Substitutions in a nanobody against a bacterial GIY-YIG domain-containing protein

The target is a GIY-YIG domain-containing protein from bacteria: MYYVYILRCSDDSFYVGSTEHLQARVHAHNSGRGATYTFKRRPVRLMYAEAFETETQAIKRERQLKRWSAAKKQSLLDGDIETLRRLSKRRAQLCDLKASSG

The starting nanobody, numbered sequentially rather than by an antibody scheme: QVQLVESGGGLVQPGGSLRLSCAASGFTFSKYFMTWVRQAPGKGPEWIATILLDGSTFYDDSTKGRFTISRDNAKNTLYLQMTSLKPEDTALYYCAKNLVGVAIIYNPYYLYRGPGTQVTVSS

Predicted starting complex, target first:
């Protein structure tokens, strides 16, 4: 299981990464054993996680999210219903969005 | 038909403990990230904790160290062990099912959730 994730940094910027061990990786970022970018911008908070079965899928998604503007990342995190519904359809669970929005 | 039914709430004194349970049915429980959310009167919903498929857990800072999220996939049950309870923890607590393989942490608005169980912390 591979995770693609978005962190919010202390300066309100975003960091995108991928890992097999999400909890350990987030701890590593906050303890100064993560990336140079996040070291200077601790504490960081996990904002988004997406699971993949293969590393190739995760790397492709990571590259895509890294190209997104900060505004587009924020729109996803604010719960862009259309984006969330498209993600749910690809993972075959459209009805989940209806219940959570009430 | 997805169902989530929370139980285990009640009235407890400050410093006390409660264990919340959530019985799940109508979906393959083991394939979903699961989340606890709470809502106090007059406030918006607040994310508490999420448990991933590999058992990794993430907590809101205000409850970190006091609350423990866990799951039993054989029983289709999600748990929240709460300790050192404070009046500020008074709320309706909801079990919630994330999207398949996706979690937006600290944003509880896009989760499927049950009717909730009331926790009241008062002397």
């Amino acid at each position: 299981m591979y995770y693609v994730y978005i962190l919010r940094c202390s300066d309100d910027s975003f960091y995108v990464g991928s890992t097999e061990h999400l909890q350990a990786r987030v701890h590593a970022h906050n303890s100064g054993r993560g990336a140079t970018y996040t070291f200077k911008r601790r504490p960081v908070r996990l904002m988004y996680a997406e699971a993949f079965e293969t590393e190739t899928q995760a790397i492709k998604r990571e590259r895509q999210l890294k190209r997104w503007s900060a505004a587009k990342k924020q729109s996803l995190l604010d719960g862009d219903i259309e984006t969330l519904r498209r993600l749910s359809k690809r993972r075959a669970q459209l009805c989940d969005l209806k219940a959570s929005s009430g | 038909q997805v169902q989530l039914v929370e139980s285990g709430g009640g009235l407890v004194q400050p410093g006390g403990s409660l264990r919340l349970s959530c019985a799940a049915s109508g979906f393959t429980f083991s394939k979903y990230f699961m989340t606890w959310v709470r809502q106090a009167p007059g406030k918006g919903p607040e994310w508490i904790a999420t448990i991933l498929l590999d058992g990794s857990t993430f907590y809101d800072d205000s409850t970190k160290g006091r609350f423990t999220i866990s799951r039993d996939n054989a029983k289709n049950t999600l748990y929240l062990q709460m300790t050192s309870l404070k009046p500020e923890d008074t709320a309706l607590y909801y079990c919630a099912k994330n999207l398949v393989g996706v979690a937006i942490i600290y944003n509880p608005y896009y989760l499927y959730r049950g009717p909730g169980t009331q926790v009241t912390v008062s002397s």

Every structure and effect on binding described here is a computed prediction, not a measurement.

With the starting nanobody as the template, what does L99F in CDR3 do?

Result: The candidate ranks about the same, so the template stays. Leu99 rests against target Leu84 and Leu97, whereas phenylalanine meets target Leu87, Ser88 and Arg91 in a shifted pose. One set of contacts appears to pay for the other.

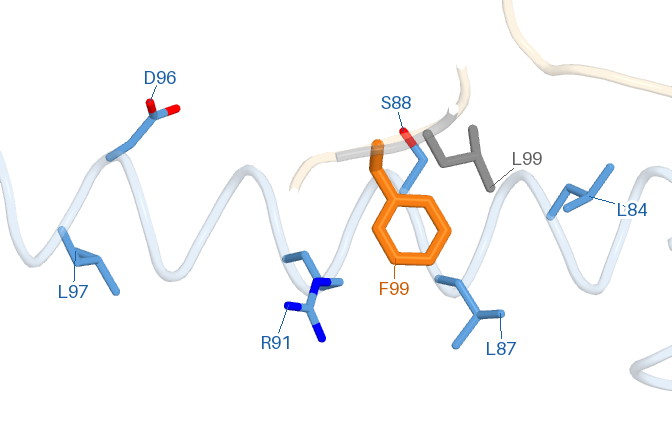
L99F near target Leu84, Ser88 and Arg91, with the old side chain gray, the new one orange and target residues blue. Only one of the repeated predictions is pictured each time, with dashes for its possible hydrogen bonds; a bond that most other predictions lack is treated as absent in the text.

How does Y32T in CDR1 compare?

Result: The ranking is essentially unchanged, and Tyr32 stays. Neither residue keeps a consistent contact with the target, which probably makes the ring dispensable.

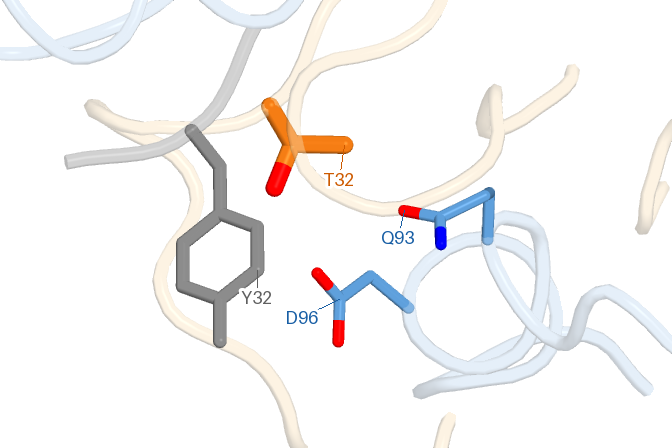
Y32T with target Gln93 and Asp96.

What happens when F33N in CDR1 is paired with F58L in CDR2?

Result: This candidate ranks far worse and is dropped. In the template, Phe33 lies against target Tyr3 and Ala51, and Phe58 against target Leu22, Gln23, Val26 and Leu46. The candidate cannot be placed reliably. Removing two rings from largely nonpolar patches is a plausible cause, but their effects cannot be separated.

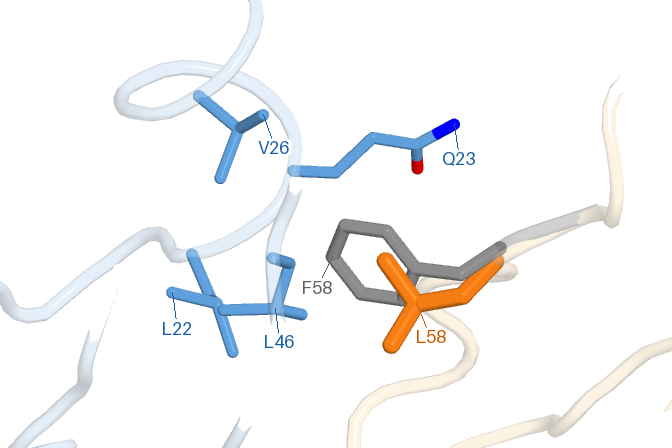
F58L overlaid on the template's pose, beside target Leu22, Gln23, Val26 and Leu46.

What follows from G101R in CDR3?

Result: It ranks level with the template and is not adopted. Binder residue 101 keeps its main-chain hydrogen bond to target Ala51, and arginine also leans on that residue. A bond between backbones needs no particular side chain, which may explain the tolerance.

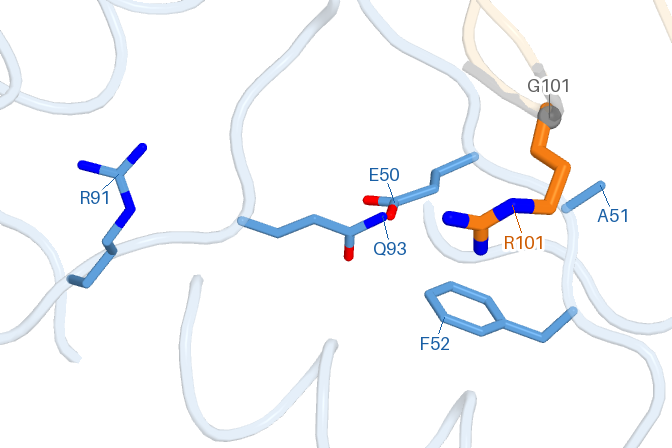
G101R with target Glu50, Ala51 and Phe52.

How does the neighboring substitution V100E fare?

Result: It ranks better and becomes the template. Val100 lies against target Arg91 and shares a backbone hydrogen bond with it, while Glu100 only grazes that arginine in a shifted pose. A negative charge may suit this basic neighbor, but no salt bridge appears, and the contacts do not explain the gain.

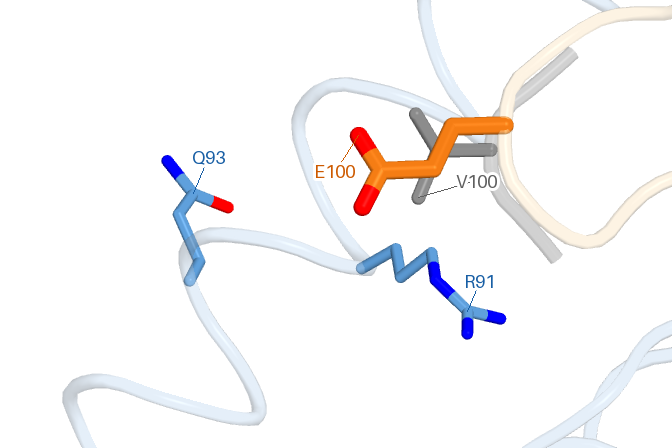
V100E with target Arg91 and Gln93.

What is the effect of D54F in CDR2?

Result: The candidate ranks worse, so Asp54 remains. Aspartate sits against Tyr3 on a target strand, whereas phenylalanine meets target Met1 instead. The chain's end may offer poorer support than the strand.

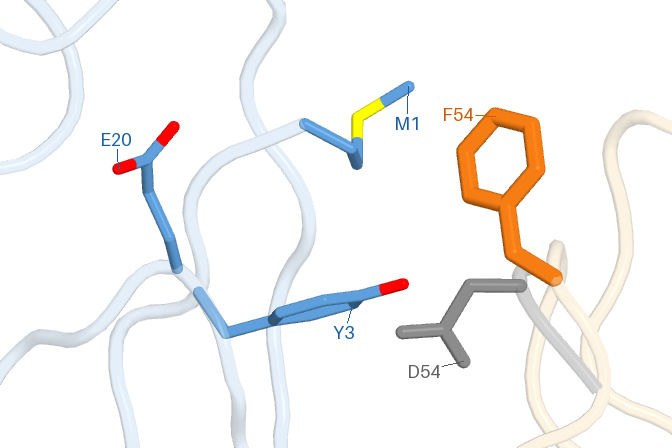
D54F with target Met1 and Tyr3.

What if F33L and G101E are made together?

Result: The pair ranks far worse and is discarded. The template's Phe33 covers target Tyr3, Ala49 and Ala51, and its Gly101 bonds to the Ala51 backbone. No trustworthy pose emerges for the candidate. Both substitutions could disturb the same target strand, so neither can be blamed alone.

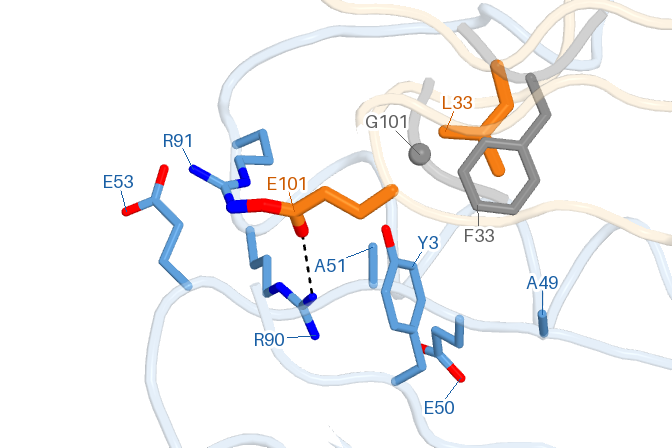
G101E and F33L with target Tyr3, Ala49, Glu50 and Ala51.

Where does a candidate with T57I and F58R in CDR2 rank?

Result: It ranks far worse, and the template stands. Binder Thr57 has a backbone hydrogen bond to target Gln23, beside the patch under binder Phe58. The new pose is too uncertain to interpret. Charged arginine would plausibly suit that leucine and valine surface poorly, though T57I may contribute.

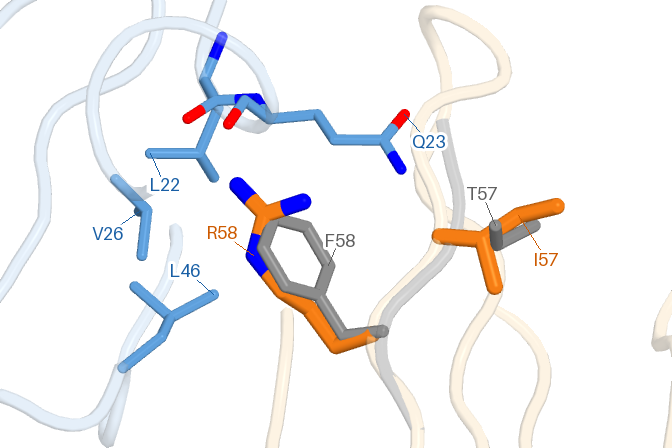
F58R and T57I overlaid on the template's pose, with target Leu22, Gln23, Val26 and Leu46.

What does F33M do in combination with D54F?

Result: This candidate ranks worse and is set aside. Met33 retains target Tyr3 and Ala51 but misses Ala49. Phe54 again trades target Tyr3 for Met1, which binder Leu53 no longer reaches. Since D54F ranks worse alone, methionine need not be the cause.

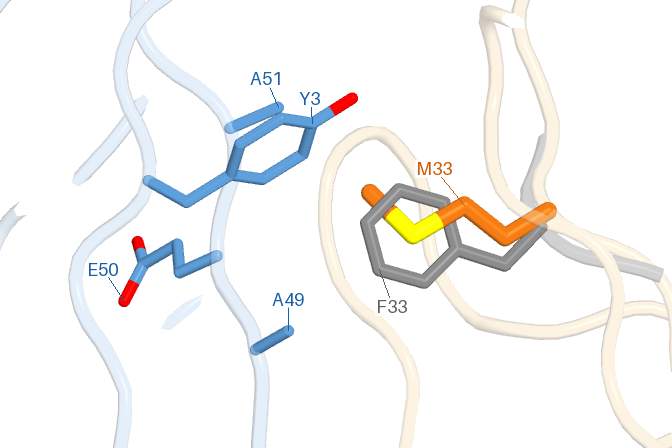
F33M with target Tyr3, Ala49 and Ala51.

How does Y106R in CDR3 change things?

Result: The candidate ranks better, and Arg106 is carried forward. Like tyrosine, it lies along target Arg45 and Met47, but it adds a hydrogen bond to the backbone of target Leu46. Binder Ile105 gains contact with target Tyr48, while binder Asn107 loses a bond to the target's Asp78 backbone. The gains may outweigh both that loss and the like charge of Arg45 nearby.

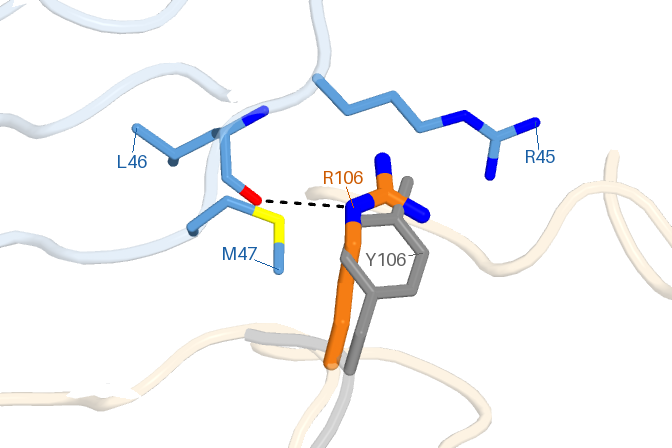
Y106R with target Arg45, Leu46 and Met47.

What comes of combining T57A in CDR2 with V102I in CDR3?

Result: The pair ranks better, and both enter the template. Ala57 preserves the backbone hydrogen bond to target Gln23. Ile102 keeps valine's contacts with target Tyr48 and Glu50 and also reaches Arg91. Elsewhere, binder Leu53 gains target Ala51, while binder Asp54 and Ile105 lose target Tyr3 and Tyr48, respectively. Isoleucine's extra carbon may fill space usefully, but neither substitution is tested alone.

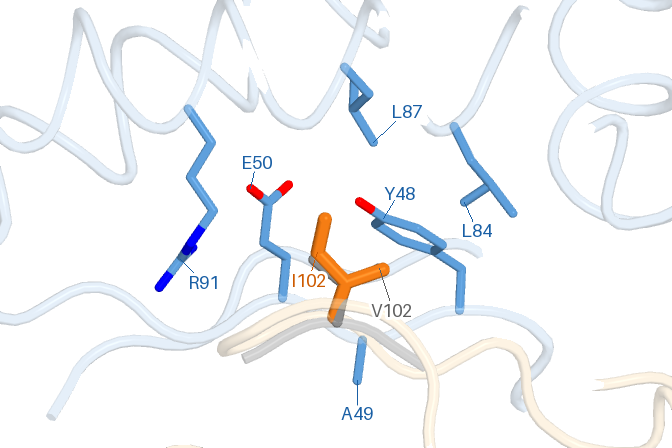
V102I with target Tyr48, Glu50 and Arg91.

How do A103L and R106S in CDR3 fare together?

Result: They rank worse and are not kept. Leu103 retains the main-chain bond to target Ala49 and adds contact with it, while binder Phe33 loses target Ala49 and Ala51. Ser106 gives up target Arg45, Leu46 and Met47 for contact and a hydrogen bond with Leu77. Despite gains elsewhere in CDR3, crowding by leucine or the loss of arginine's reach could account for the decline.

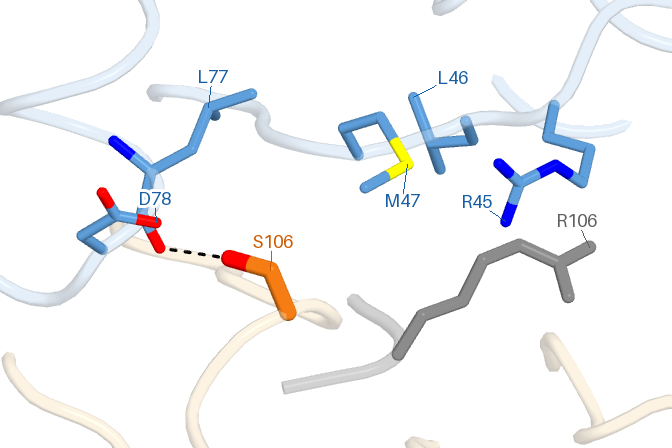
R106S with target Arg45, Leu46, Met47 and Leu77.

What does I105V in CDR3 do?

Result: The ranking hardly moves, and Ile105 stays. Both residues touch target Leu46 and Met47 and pair with the Met47 backbone, so the extra carbon seems unimportant here.

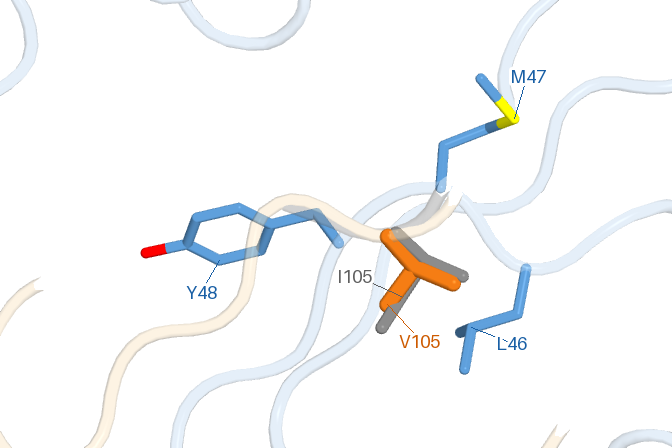
I105V with target Leu46, Met47 and Tyr48.

What happens with L53P and F58Y in CDR2?

Result: This candidate ranks far worse and is rejected. Leu53 contacts target Met1 and Ala51, whereas proline merely brushes Tyr3. Tyr58 keeps target Leu46 but loses helix residues Leu22, Gln23 and Val26, and binder Ala57 loses its bond to Gln23. The added hydroxyl may fit the nonpolar patch badly, or proline may distort the loop.

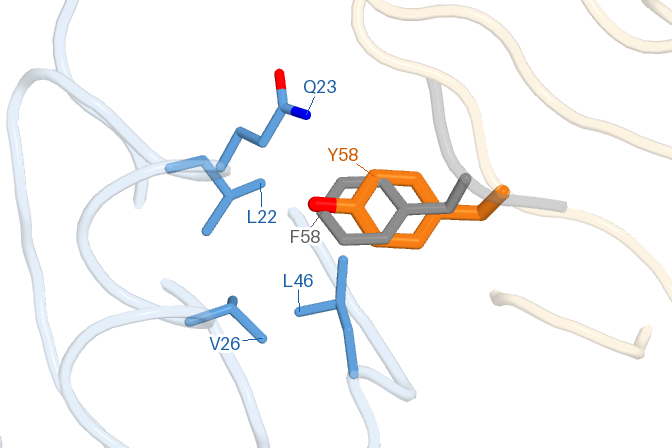
F58Y with target Leu22, Gln23, Val26 and Leu46.

How does L52M in CDR2 perform alongside the reversion R106Y?

Result: It ranks about even with the template, which is retained. Leu52 rests on target Leu22, while methionine only skims target Tyr3, Leu22 and Ala49. Tyr106 loses the bond to target Leu46 but removes the like-charge pairing. Binder Asp54 gains a backbone hydrogen bond to target Tyr3, and binder Phe33 loses target Ala51. These changes may cancel, or arginine's earlier advantage may depend on context.

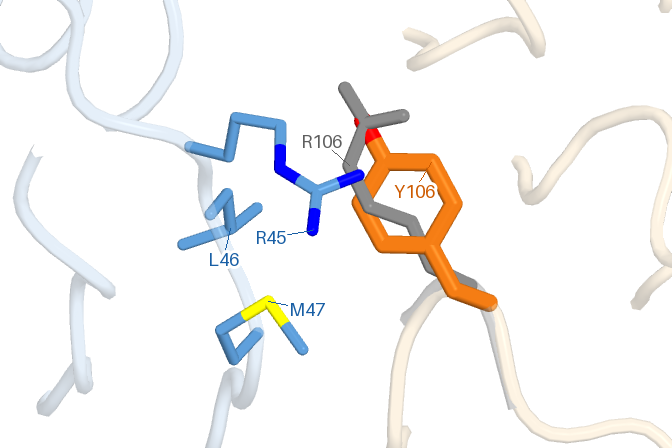
R106Y with target Arg45, Leu46 and Met47.

What is the effect of L99T with G101I in CDR3?

Result: The candidate ranks worse, leaving the template unchanged. Leu99 touches target Leu84, but threonine finds no lasting partner. Ile101 keeps the main-chain bond to target Ala51 and adds contact with Glu50. The pose shifts, with binder Ala103 and Ile104 gaining contacts as Phe33 and Leu53 lose some. Either the lost nonpolar contact or a branched residue replacing flexible glycine could be responsible.

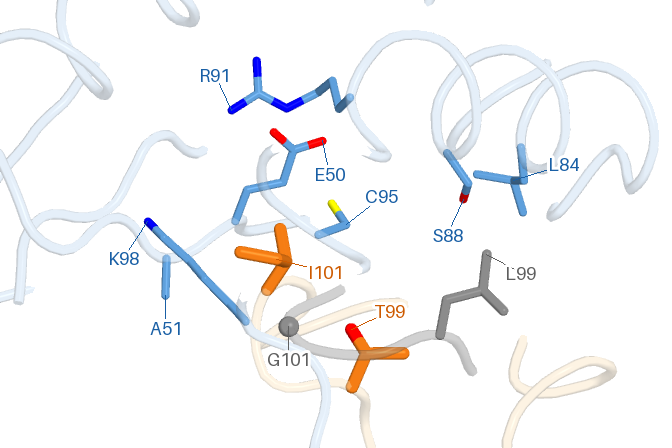
G101I and L99T with target Glu50, Ala51 and Leu84.

The best design carries T57A, V100E, V102I and Y106R, has a confidently predicted interface and ranks far better than the start: QVQLVESGGGLVQPGGSLRLSCAASGFTFSKYFMTWVRQAPGKGPEWIATILLDGSAFYDDSTKGRFTISRDNAKNTLYLQMTSLKPEDTALYYCAKNLEGIAIIRNPYYLYRGPGTQVTVSS

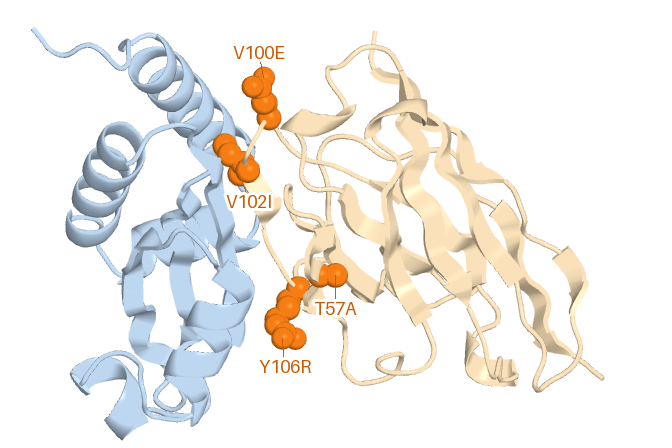
The final complex, with the target pale blue, the binder pale orange and side chains that differ from the start as orange spheres.

The predictions favor a binder whose CDR3 runs along the target's strand, with binder residues 101, 103 and 105 bonded backbone to backbone with target Ala51, Ala49 and Met47. Glycine or arginine serves at 101, alanine at 103, and isoleucine or valine at 105. Around this core, they favor glutamate at 100 near target Arg91 and, less consistently, arginine at 106 reaching the target's Leu46 backbone. Binder Ile102 and Ala57 are favored as a pair.

Nonpolar side chains carry much of the remaining modelled interface: binder Phe33 over target Tyr3 and Ala51, binder Phe58 against target Leu22 and Val26, and binder Leu99 and Ile104 against target Leu84. The predictions argue against phenylalanine at binder position 54. They also suggest caution with L53P, L99T, G101E, G101I, A103L, R106S and T57I, each seen only in a pair. Above all, they favor keeping Phe33 and Phe58: every candidate that ranks far worse replaces at least one, although always alongside another substitution.